The target was bS20, a protein of the small subunit of the bacterial ribosome. The binding site lay almost entirely on its helices, where small and hydrophobic side chains formed a patch bordered mostly by lysines and arginines.

Target sequence: MANIKSAKKRAKQSEVRRQRNVSARSMLRTAIKKVVKAIEAKDKASAEAAYKIAEPIMDRYGSRGLIHKNKANRHKSRLTNHIKALA

The starting binder, a nanobody (VHH): QVQLQESGGGLVQPGGSLRLSCAASGDISSVYYYGWYRQAPGHQRELVAVKFRDGSEMYTESVKGRFTISRDNARKMVYLQMNSLKPEDTAVYYCNAHKIIRSRGYTRTYDYWGQGTQVTVSS

Co-folded model of the target and the binder:
């Protein structure tokens, strides 16, 4: 009977998956935060550079459903509009 | 201008380790970030790790906890320490540097790329 061993394996795999999802959401927030901070500093070149890093992260997580695709596209538009408005 | 040359790739068994090196030459004083990207056959080039001028780091989710980006300013080197390698890590790895040059009235940005180094993880 392997029920106890199988349950321990599944609990371990579930925790690994949970930590990966936490890490992925944290990376997205960090990437967006760097863009927002550069916008707040009125530093267009740094904002563009940080956005270059953040954009593929937003696209991937929108495709994976960690964030709704329509929300991801609206957020990208909002960020790019703010960046374009900088001098 | 900046030139980048990667080295340290090779064939390794699953669970193994490699350290990639990226030698930078030229004027690196205005580099805003260094990055490592990778491209597997049939896939788009994807970000692996980035190190910003302020010391902050970001990693793609599949490598976080296993890979470490670092910089040696004295040697003009950027490294990617890759531990617990998996077959899914097989790719050509590229070093990248992004410069922001600010002059009176103008700002210019430049991206520099190395030629790539192959990493193959197979049993």
């Amino acid at each position: 009977m392997a029920n106890i061993k199988s349950a321990k394996k599944r609990a371990k795999q579930s925790e690994v998956r949970r930590q990966r999802n936490v890490s992925a959401r944290s990376m997205l927030r960090t990437a967006i935060k760097k863009v927002v901070k550069a916008i707040e500093a009125k530093d267009k070149a740094s904002a563009e550079a940080a956005y270059k890093i953040a954009e593929p992260i937003m696209d991937r997580y929108g495709s994976r459903g960690l964030i709704h695709k329509n929300k991801a596209n609206r957020h990208k538009s909002r960020l790019t509009n703010h960046i374009k408005a900088l001098a | 201008q900046v030139q980048l040359q990667e080295s340290g790739g090779g064939l390794v068994q699953p669970g193994g380790s490699l350290r990639l090196s990226c030698a930078a030459s030229g004027d690196i004083s205005s580099v805003y970030y260094y990055g490592w990207y990778r491209q597997a056959p049939g896939h788009q080039r994807e970000l692996v790790a980035v190190k910003f001028r302020d010391g902050s780091e970001m990693y793609t989710e599949s490598v976080k906890g296993r890979f470490t980006i670092s910089r040696d300013n004295a040697r003009k080197m950027v490294y990617l320490q890759m531990n617990s390698l998996k077959p899914e890590d097989t790719a050509v790895y590229y070093c990248n540097a992004h410069k922001i040059i600010r002059s009176r009235g103008y700002t210019r940005t430049y991206d520099y790329w190395g030629q790539g180094t192959q990493v193959t993880v197979s049993s």

Residues are numbered sequentially along each chain, without an antibody numbering scheme. All structures and outcomes described here are a structural model's predictions and have not been verified by experiment.

At the start, the binder's CDR1 tyrosines lay against the target's Ser46, Ala49 and Ile53, and CDR2 covered the target's Thr30, Ala31, Lys34 and Ile53. CDR3 reached the target's Asp43, Ala45, Ser46 and Lys52, while framework glutamates paired with the target's Arg60 and Arg64. Each round modified the best design so far, called the current lead.

## Round 1: D111E

The binder was modified through D111E in CDR3, and its predicted affinity held about steady. The binder's Asp111 had formed a salt bridge with the target's Lys52, and glutamate kept it. A flexible lysine can probably accommodate an acid that is one carbon longer. The starting design remained the current lead.

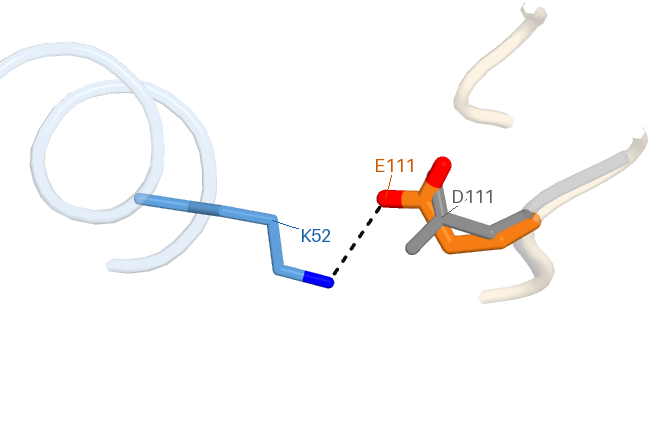
D111E beside the target's Lys52, with the old side chain in gray, the new one in orange and target residues in blue. Each close-up shows one of several predicted models, with close polar atoms joined by dashes; only those that persist from model to model count as bonds in the text.

## Round 2: M58I

The predicted effect of M58I, in CDR2, was stronger binding. Methionine had touched the target's Thr30, Ala31 and Ile53, whereas isoleucine kept Ala31 and met Met27 instead. Isoleucine is branched and less flexible, so it may have settled onto this largely nonpolar surface at a smaller cost in freedom of movement. M58I was carried forward.

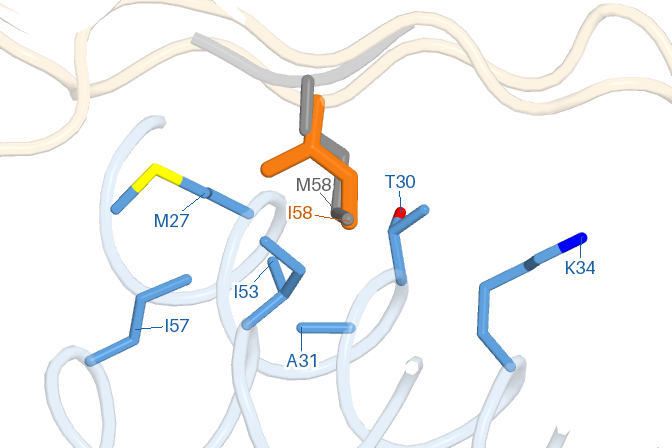
M58I with the target's Met27, Thr30, Ala31 and Ile53.

## Round 3: S56R and I58Y

After S56R and I58Y, both in CDR2, the binder showed a large predicted loss in affinity relative to the current lead. Its Ser56 had rested against the target's Lys34, and its Ile58 against Met27 and Ala31. The model could not place the variant reliably, leaving no new contacts to interpret. Arginine may have been repelled by the lysine, or tyrosine may have been too bulky. Neither was kept.

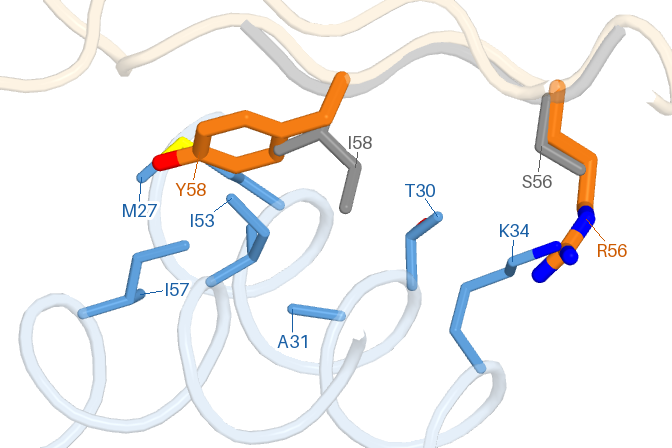
S56R and I58Y laid onto the earlier design's pose, near the target's Met27, Ala31 and Lys34.

## Round 4: I58M and H98L

Set against the current lead, the pair I58M and H98L was predicted to underperform. The restored methionine gave up the target's Met27 and returned to Thr30, Ala31 and Ile53. In CDR3, leucine kept the histidine's contact with the target's Ala49 and added Lys52, while the binder's Ile100 and Thr107 picked up the target's Ser46 and Ala45, respectively. Undoing round 2 could account for the decline, so leucine's own effect remained unclear. The pair was dropped.

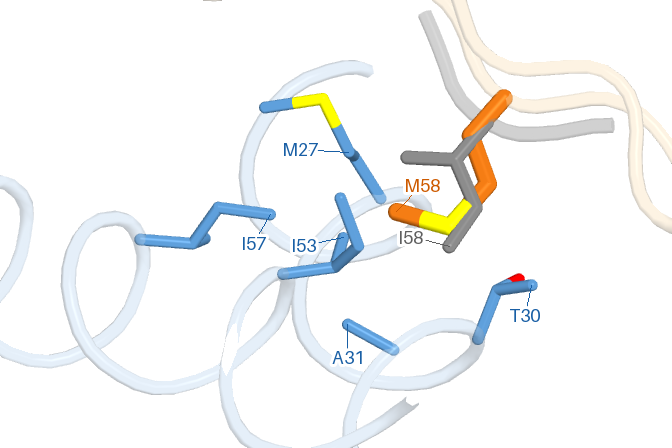
I58M with the target's Met27, Thr30, Ala31 and Ile53.

## Round 5: F52Y

The model suggested that F52Y, in CDR2, had little effect on recognition of the target. Both rings lay against the target's Lys34, whose long hydrocarbon stem suits an aromatic neighbour, and the added hydroxyl found no hydrogen bond across the interface. New framework contacts, from the binder's Thr60 to the target's Met27 and from Glu61 to the target's Ser23, brought no evident benefit. Phenylalanine stayed.

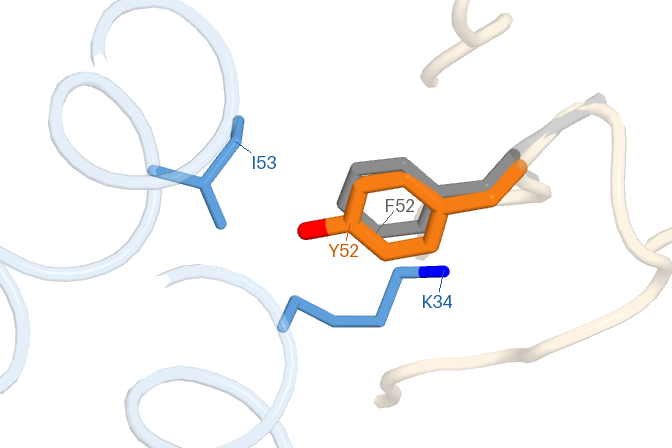
F52Y with the target's Lys34 and Ile53.

## Round 6: Y59A

By the model's reckoning, the Y59A variant was about as good a binder as the current lead. This CDR2 tyrosine had only grazed the target's Met27, as did the alanine, and the binder's Glu61 again gained the target's Ser23. The ring apparently contributed little to the interface, even though it sat next to an influential position. The current lead was unchanged.

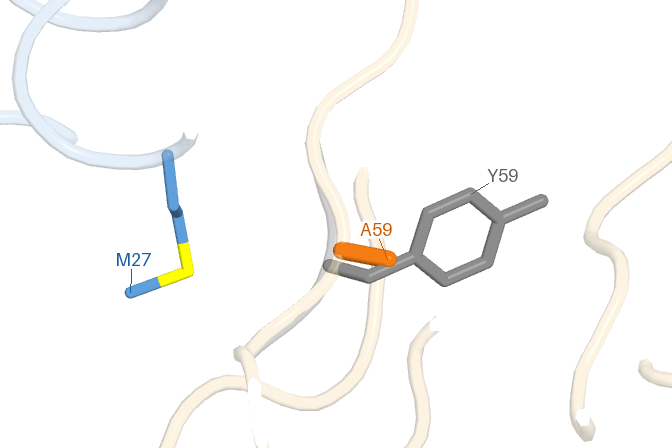
Y59A near the target's Met27.

## Round 7: D54Q and I58L

With the CDR2 substitutions D54Q and I58L, the binder's computed affinity fell. Its Asp54 had formed a salt bridge with the target's Lys34, which neutral glutamine reduced to a hydrogen bond. Leucine retained the target's Met27 and Ala31 and added Thr30. The lost charge pairing was a plausible cause, although leucine's different branching could also have mattered. Both were discarded.

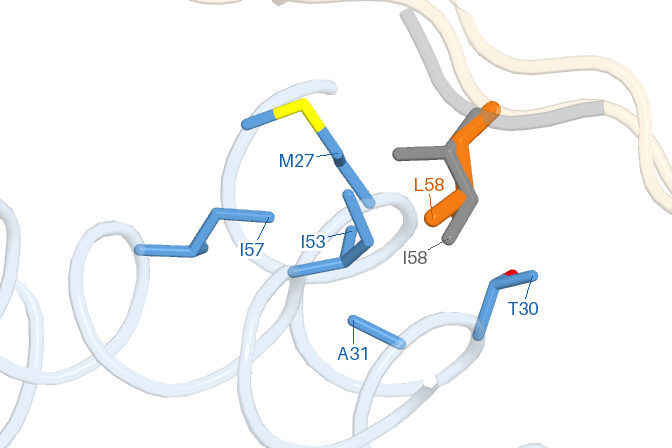
I58L with the target's Met27, Thr30 and Ala31.

## Round 8: Y32V and D54Y

The expected effect of Y32V in CDR1 and D54Y in CDR2 was much weaker binding. The binder's Tyr32 had covered the target's Ser46 and Ala49, but valine touched only Ala45. Tyrosine at position 54 traded the salt bridge for a hydrogen bond to the backbone of the target's Lys34, and spread across Lys37, Ala38, Ala41 and Ser46.

The whole binder shifted. Its Phe52 moved from the target's Lys34 to Ala49 and Ala50, its Arg53 paired with the target's Asp43, and its Ile58 lost the target's Met27 and Ala31. The new contacts seemingly could not replace the original fit, and neither substitution was kept.

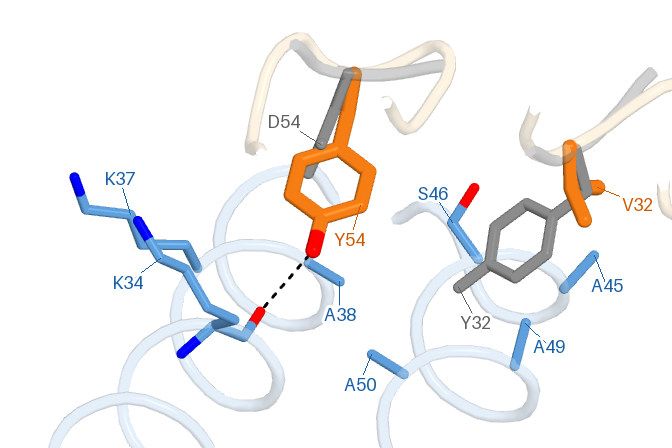
Y32V and D54Y, with the old binder laid onto the new pose, near the target's Lys34, Lys37, Ala38, Ala45 and Ser46.

## Round 9: S56T

After S56T in CDR2, the binder showed a predicted gain in affinity over the current lead. Serine and threonine both leaned on the target's Lys34, so the contacts alone did not explain the difference. Threonine's extra methyl group may have fitted more snugly against the lysine's stem, or its branching may have steadied the loop. S56T joined M58I in the current lead.

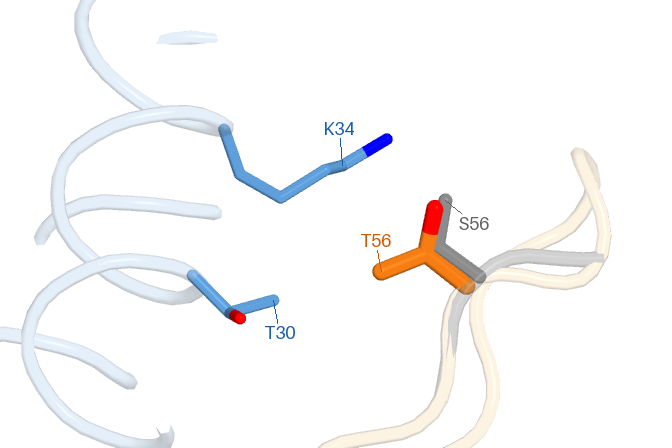
S56T with the target's Thr30 and Lys34.

## Round 10: Y32R and T56S

Compared with the current lead, the combination of Y32R and T56S was predicted to perform far worse. Arginine in CDR1 kept the target's Ala49 but lost Ser46, while the restored serine touched and hydrogen-bonded to the target's Lys34. Despite some new contacts elsewhere, the binder's Ile58 lost the target's Met27 and Thr30, and its Arg102 lost the salt bridge to the target's Asp43.

Reversing round 9 probably explained some of the drop. Replacing a flat ring with a flexible, charged chain may also have unsettled the interface. The pair was rejected.

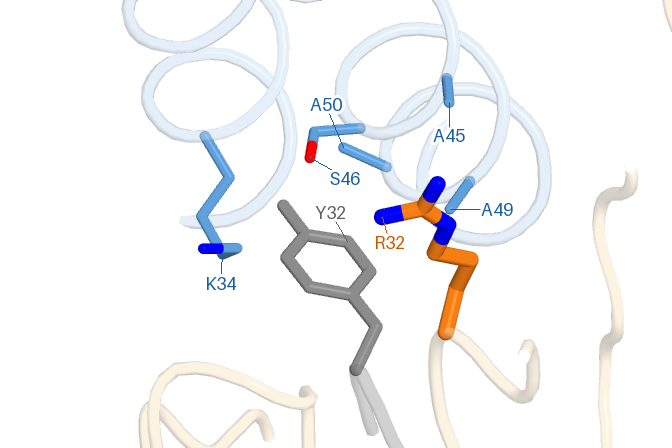
Y32R with the target's Ala45, Ser46 and Ala49.

## Round 11: H98Y and R104G

The model suggested that H98Y and R104G, both in CDR3, left recognition essentially unchanged. Tyrosine extended the histidine's contact with the target's Ala49 to include Lys52, while neither arginine nor glycine at position 104 engaged the target consistently. The binder's Glu61 gained the target's Ser23 but lost its salt bridge to the target's Arg60. These changes may have been minor or may have cancelled out, and the current lead stood.

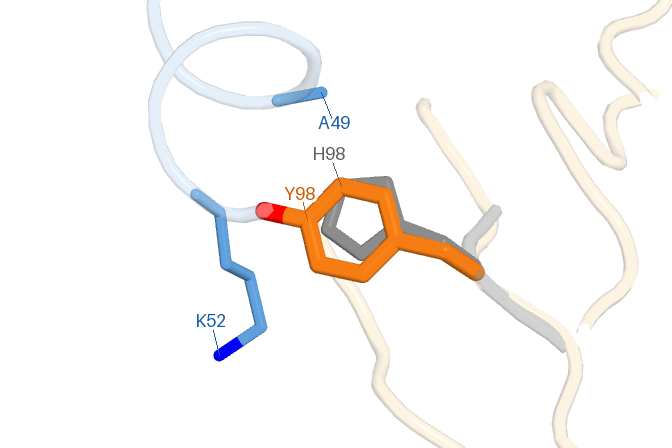
H98Y with the target's Ala49 and Lys52.

## Round 12: F52I

By the model's estimate, the F52I variant was a weaker binder than the current lead. Isoleucine kept the phenylalanine's contact with the target's Lys34 and added Ile53. Nearby, the binder's Thr56 gained a hydrogen bond to that lysine, its Ile58 swapped the target's Thr30 for Ile53, and its Lys64 reached the target's Met27. Since tyrosine had been tolerated here, a broad aromatic face probably suited the lysine better than a compact branched chain did. F52I was dropped.

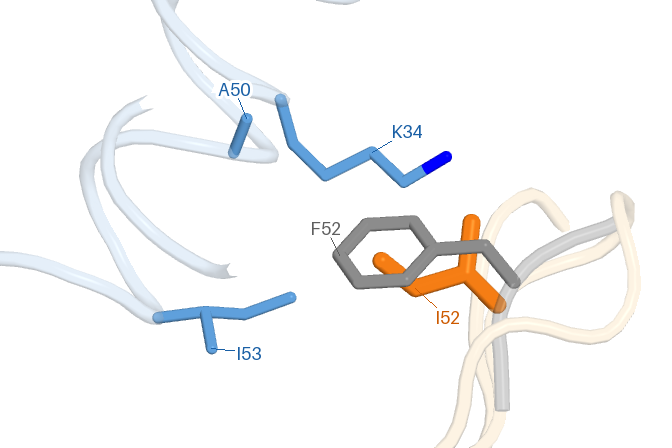
F52I with the target's Lys34, Ala50 and Ile53.

## Round 13: F52W and K99Q

The binder was altered through F52W in CDR2 and K99Q in CDR3, and its predicted affinity rose. Tryptophan kept the target's Lys34 and also reached Ile53, while neither residue at position 99 made a lasting contact. The binder's Glu61 gained the target's Ser23, and its Ile58 let go of the target's Ala31.

Isoleucine at position 52 had also reached the target's Ile53, so any benefit from tryptophan likely depended on its large aromatic surface. Removing a positive charge may also have helped against this basic target. The two effects could not be separated, and both substitutions were carried forward.

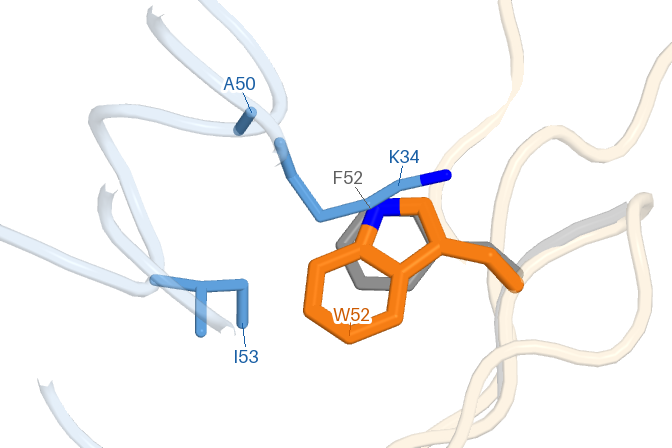
F52W with the target's Lys34, Ala50 and Ile53.

## Round 14: T56Y and T107L

The predicted result of T56Y in CDR2 and T107L in CDR3 was far weaker binding. Tyrosine added the target's Thr30 to the threonine's contact with Lys34, and leucine settled against the target's Ala45, which Thr107 had only brushed. These contacts did not explain the loss. Crowding beside the binder's Trp52 was one possibility, and a change in the CDR3 loop was another. Neither substitution was retained.

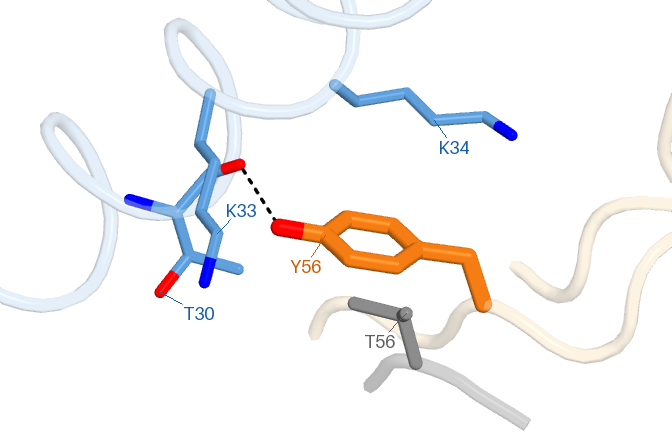
T56Y with the target's Thr30, Lys33 and Lys34.

## Round 15: I58G

After I58G, the binder showed a modelled loss in affinity relative to the current lead. Isoleucine had sat against the target's Met27 and Thr30, whereas glycine only skimmed the target's Ile53 in a different pose. Removing the side chain probably took away a hydrophobic anchor and loosened the CDR2 backbone. Isoleucine stayed.

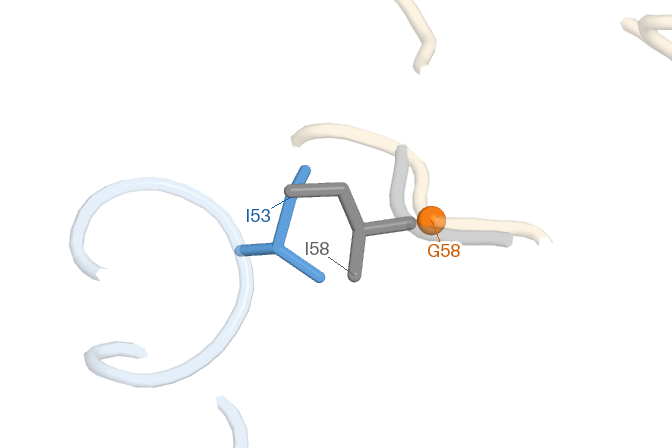
I58G, with the old binder laid onto the new pose, near the target's Ile53.

## Round 16: I58R

Judged against the current lead, I58R was predicted to fall far short. Where isoleucine had met the target's Met27 and Thr30, the arginine variant had no dependable binding pose. A long, positively charged chain was probably a poor match for a largely nonpolar patch flanked by basic residues. The substitution was discarded.

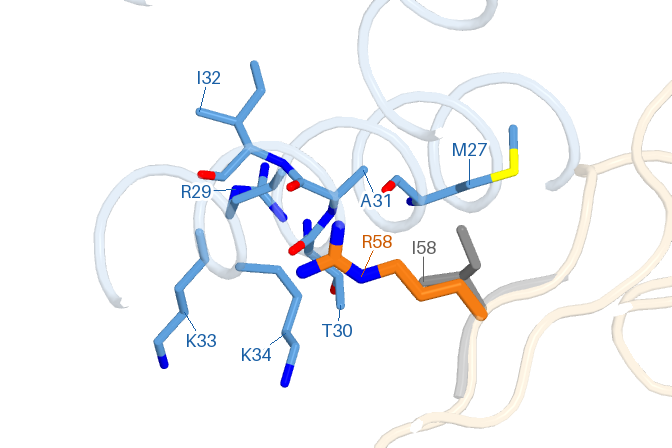
I58R laid onto the earlier design's pose, near the target's Met27, Thr30, Ala31 and Lys34.

## Round 17: I100Y and R102F

The model suggested that I100Y and R102F, both in CDR3, greatly hindered recognition. Tyrosine kept the isoleucine's contact with the target's Ala45 and added packing and a hydrogen bond with Ser46. The binder's Arg102, however, had supplied a salt bridge to the target's Asp43 and a hydrogen bond to Ser46, and phenylalanine made no stable contact. Losing those polar interactions was the likelier cause, though tyrosine was not tested alone. Both were dropped.

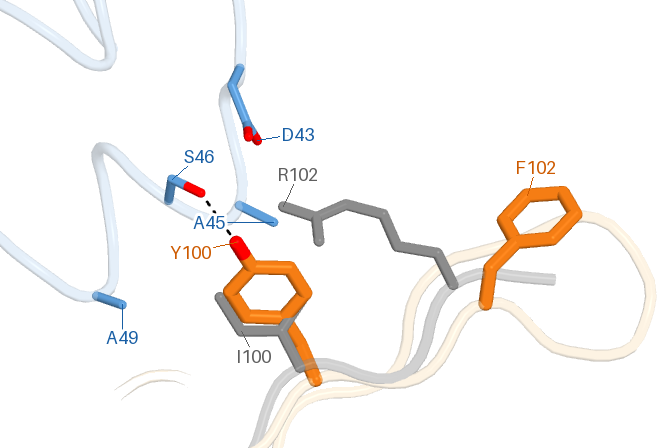
I100Y and R102F with the target's Asp43, Ala45, Ser46 and Ala49.

## Round 18: T56R and R102H

By the model's reckoning, the variant with T56R and R102H was a much weaker binder than the current lead. The binder's Thr56 had rested on the target's Lys34 and its Arg102 had held the target's Asp43 and Ser46, but the variant yielded no trustworthy pose. Arginine at position 56 may have been repelled by the lysine, while histidine, shorter and mostly uncharged, was unlikely to replace the salt bridge. Neither was kept.

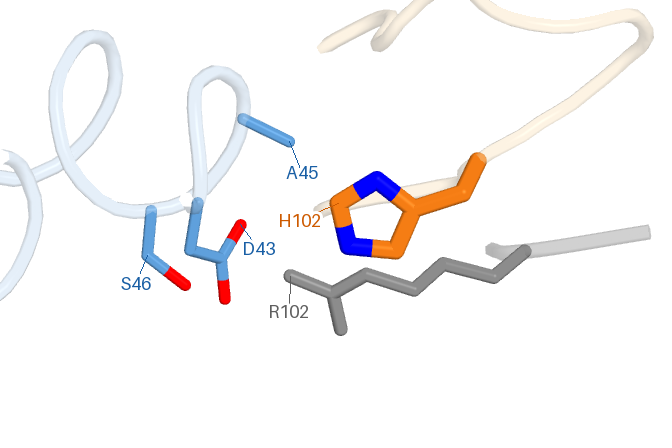
R102H laid onto the earlier design's pose, near the target's Asp43, Ala45 and Ser46.

## Round 19: R53S

With R53S in CDR2, the binder's computed affinity stayed about the same. Neither arginine nor serine held a steady contact with the target, which probably explained the tolerance. Removing a positive charge was not enough to help at this position, and the current lead stood.

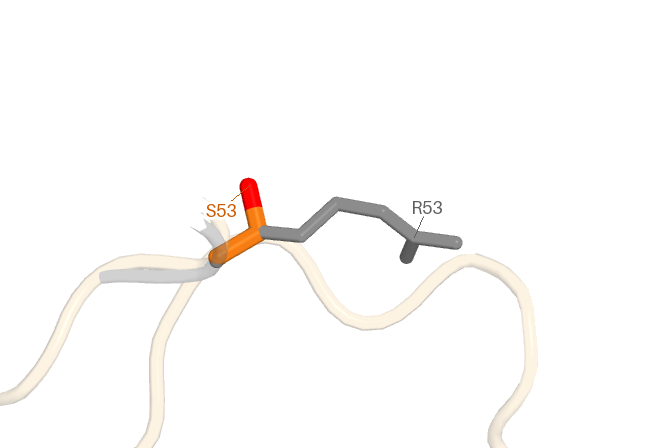
R53S, with no target residue close enough to be drawn.

## The final design

The best design overall came from round 13 and carried F52W, S56T, M58I and K99Q. It was predicted to bind far better than the starting nanobody, and its interface was modelled with confidence.

Final sequence: QVQLQESGGGLVQPGGSLRLSCAASGDISSVYYYGWYRQAPGHQRELVAVKWRDGTEIYTESVKGRFTISRDNARKMVYLQMNSLKPEDTAVYYCNAHQIIRSRGYTRTYDYWGQGTQVTVSS

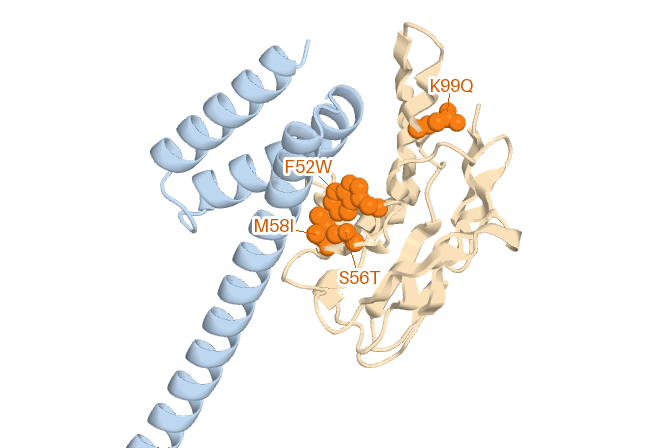
The final complex, with the target in pale blue, the binder in pale orange and the side chains that differ from the start as orange spheres.

## What this target wants from a binder

The predictions favored a closely fitted CDR2. At binder position 58, that meant isoleucine against the target's Met27 and Thr30, with methionine, glycine and arginine all faring worse. Around the target's Lys34, they favored a small threonine at position 56, an aromatic ring at 52 and probably the negative charge of Asp54. Tryptophan was part of the best design, although it shared the credit with K99Q.

The predictions also supported keeping the binder's Tyr32 over the target's Ser46 and Ala49, and its Arg102 paired with the target's Asp43, though both were only replaced alongside other substitutions. Either acid served at binder position 111, opposite the target's Lys52. The binder's Tyr33, Leu47 and Val50 lay against the target's Ile53, and its Glu46 and Glu61 met the target's arginines, but none of these was varied. Binder positions 53 and 59 tolerated small side chains.

The predictions argued against variants with arginine or tyrosine at binder positions 56 and 58, and against giving up the salt bridges to the target's Lys34 and Asp43. Several variants gained contacts yet lost predicted affinity, so this site appeared to reward matching shape and charge more than added contact.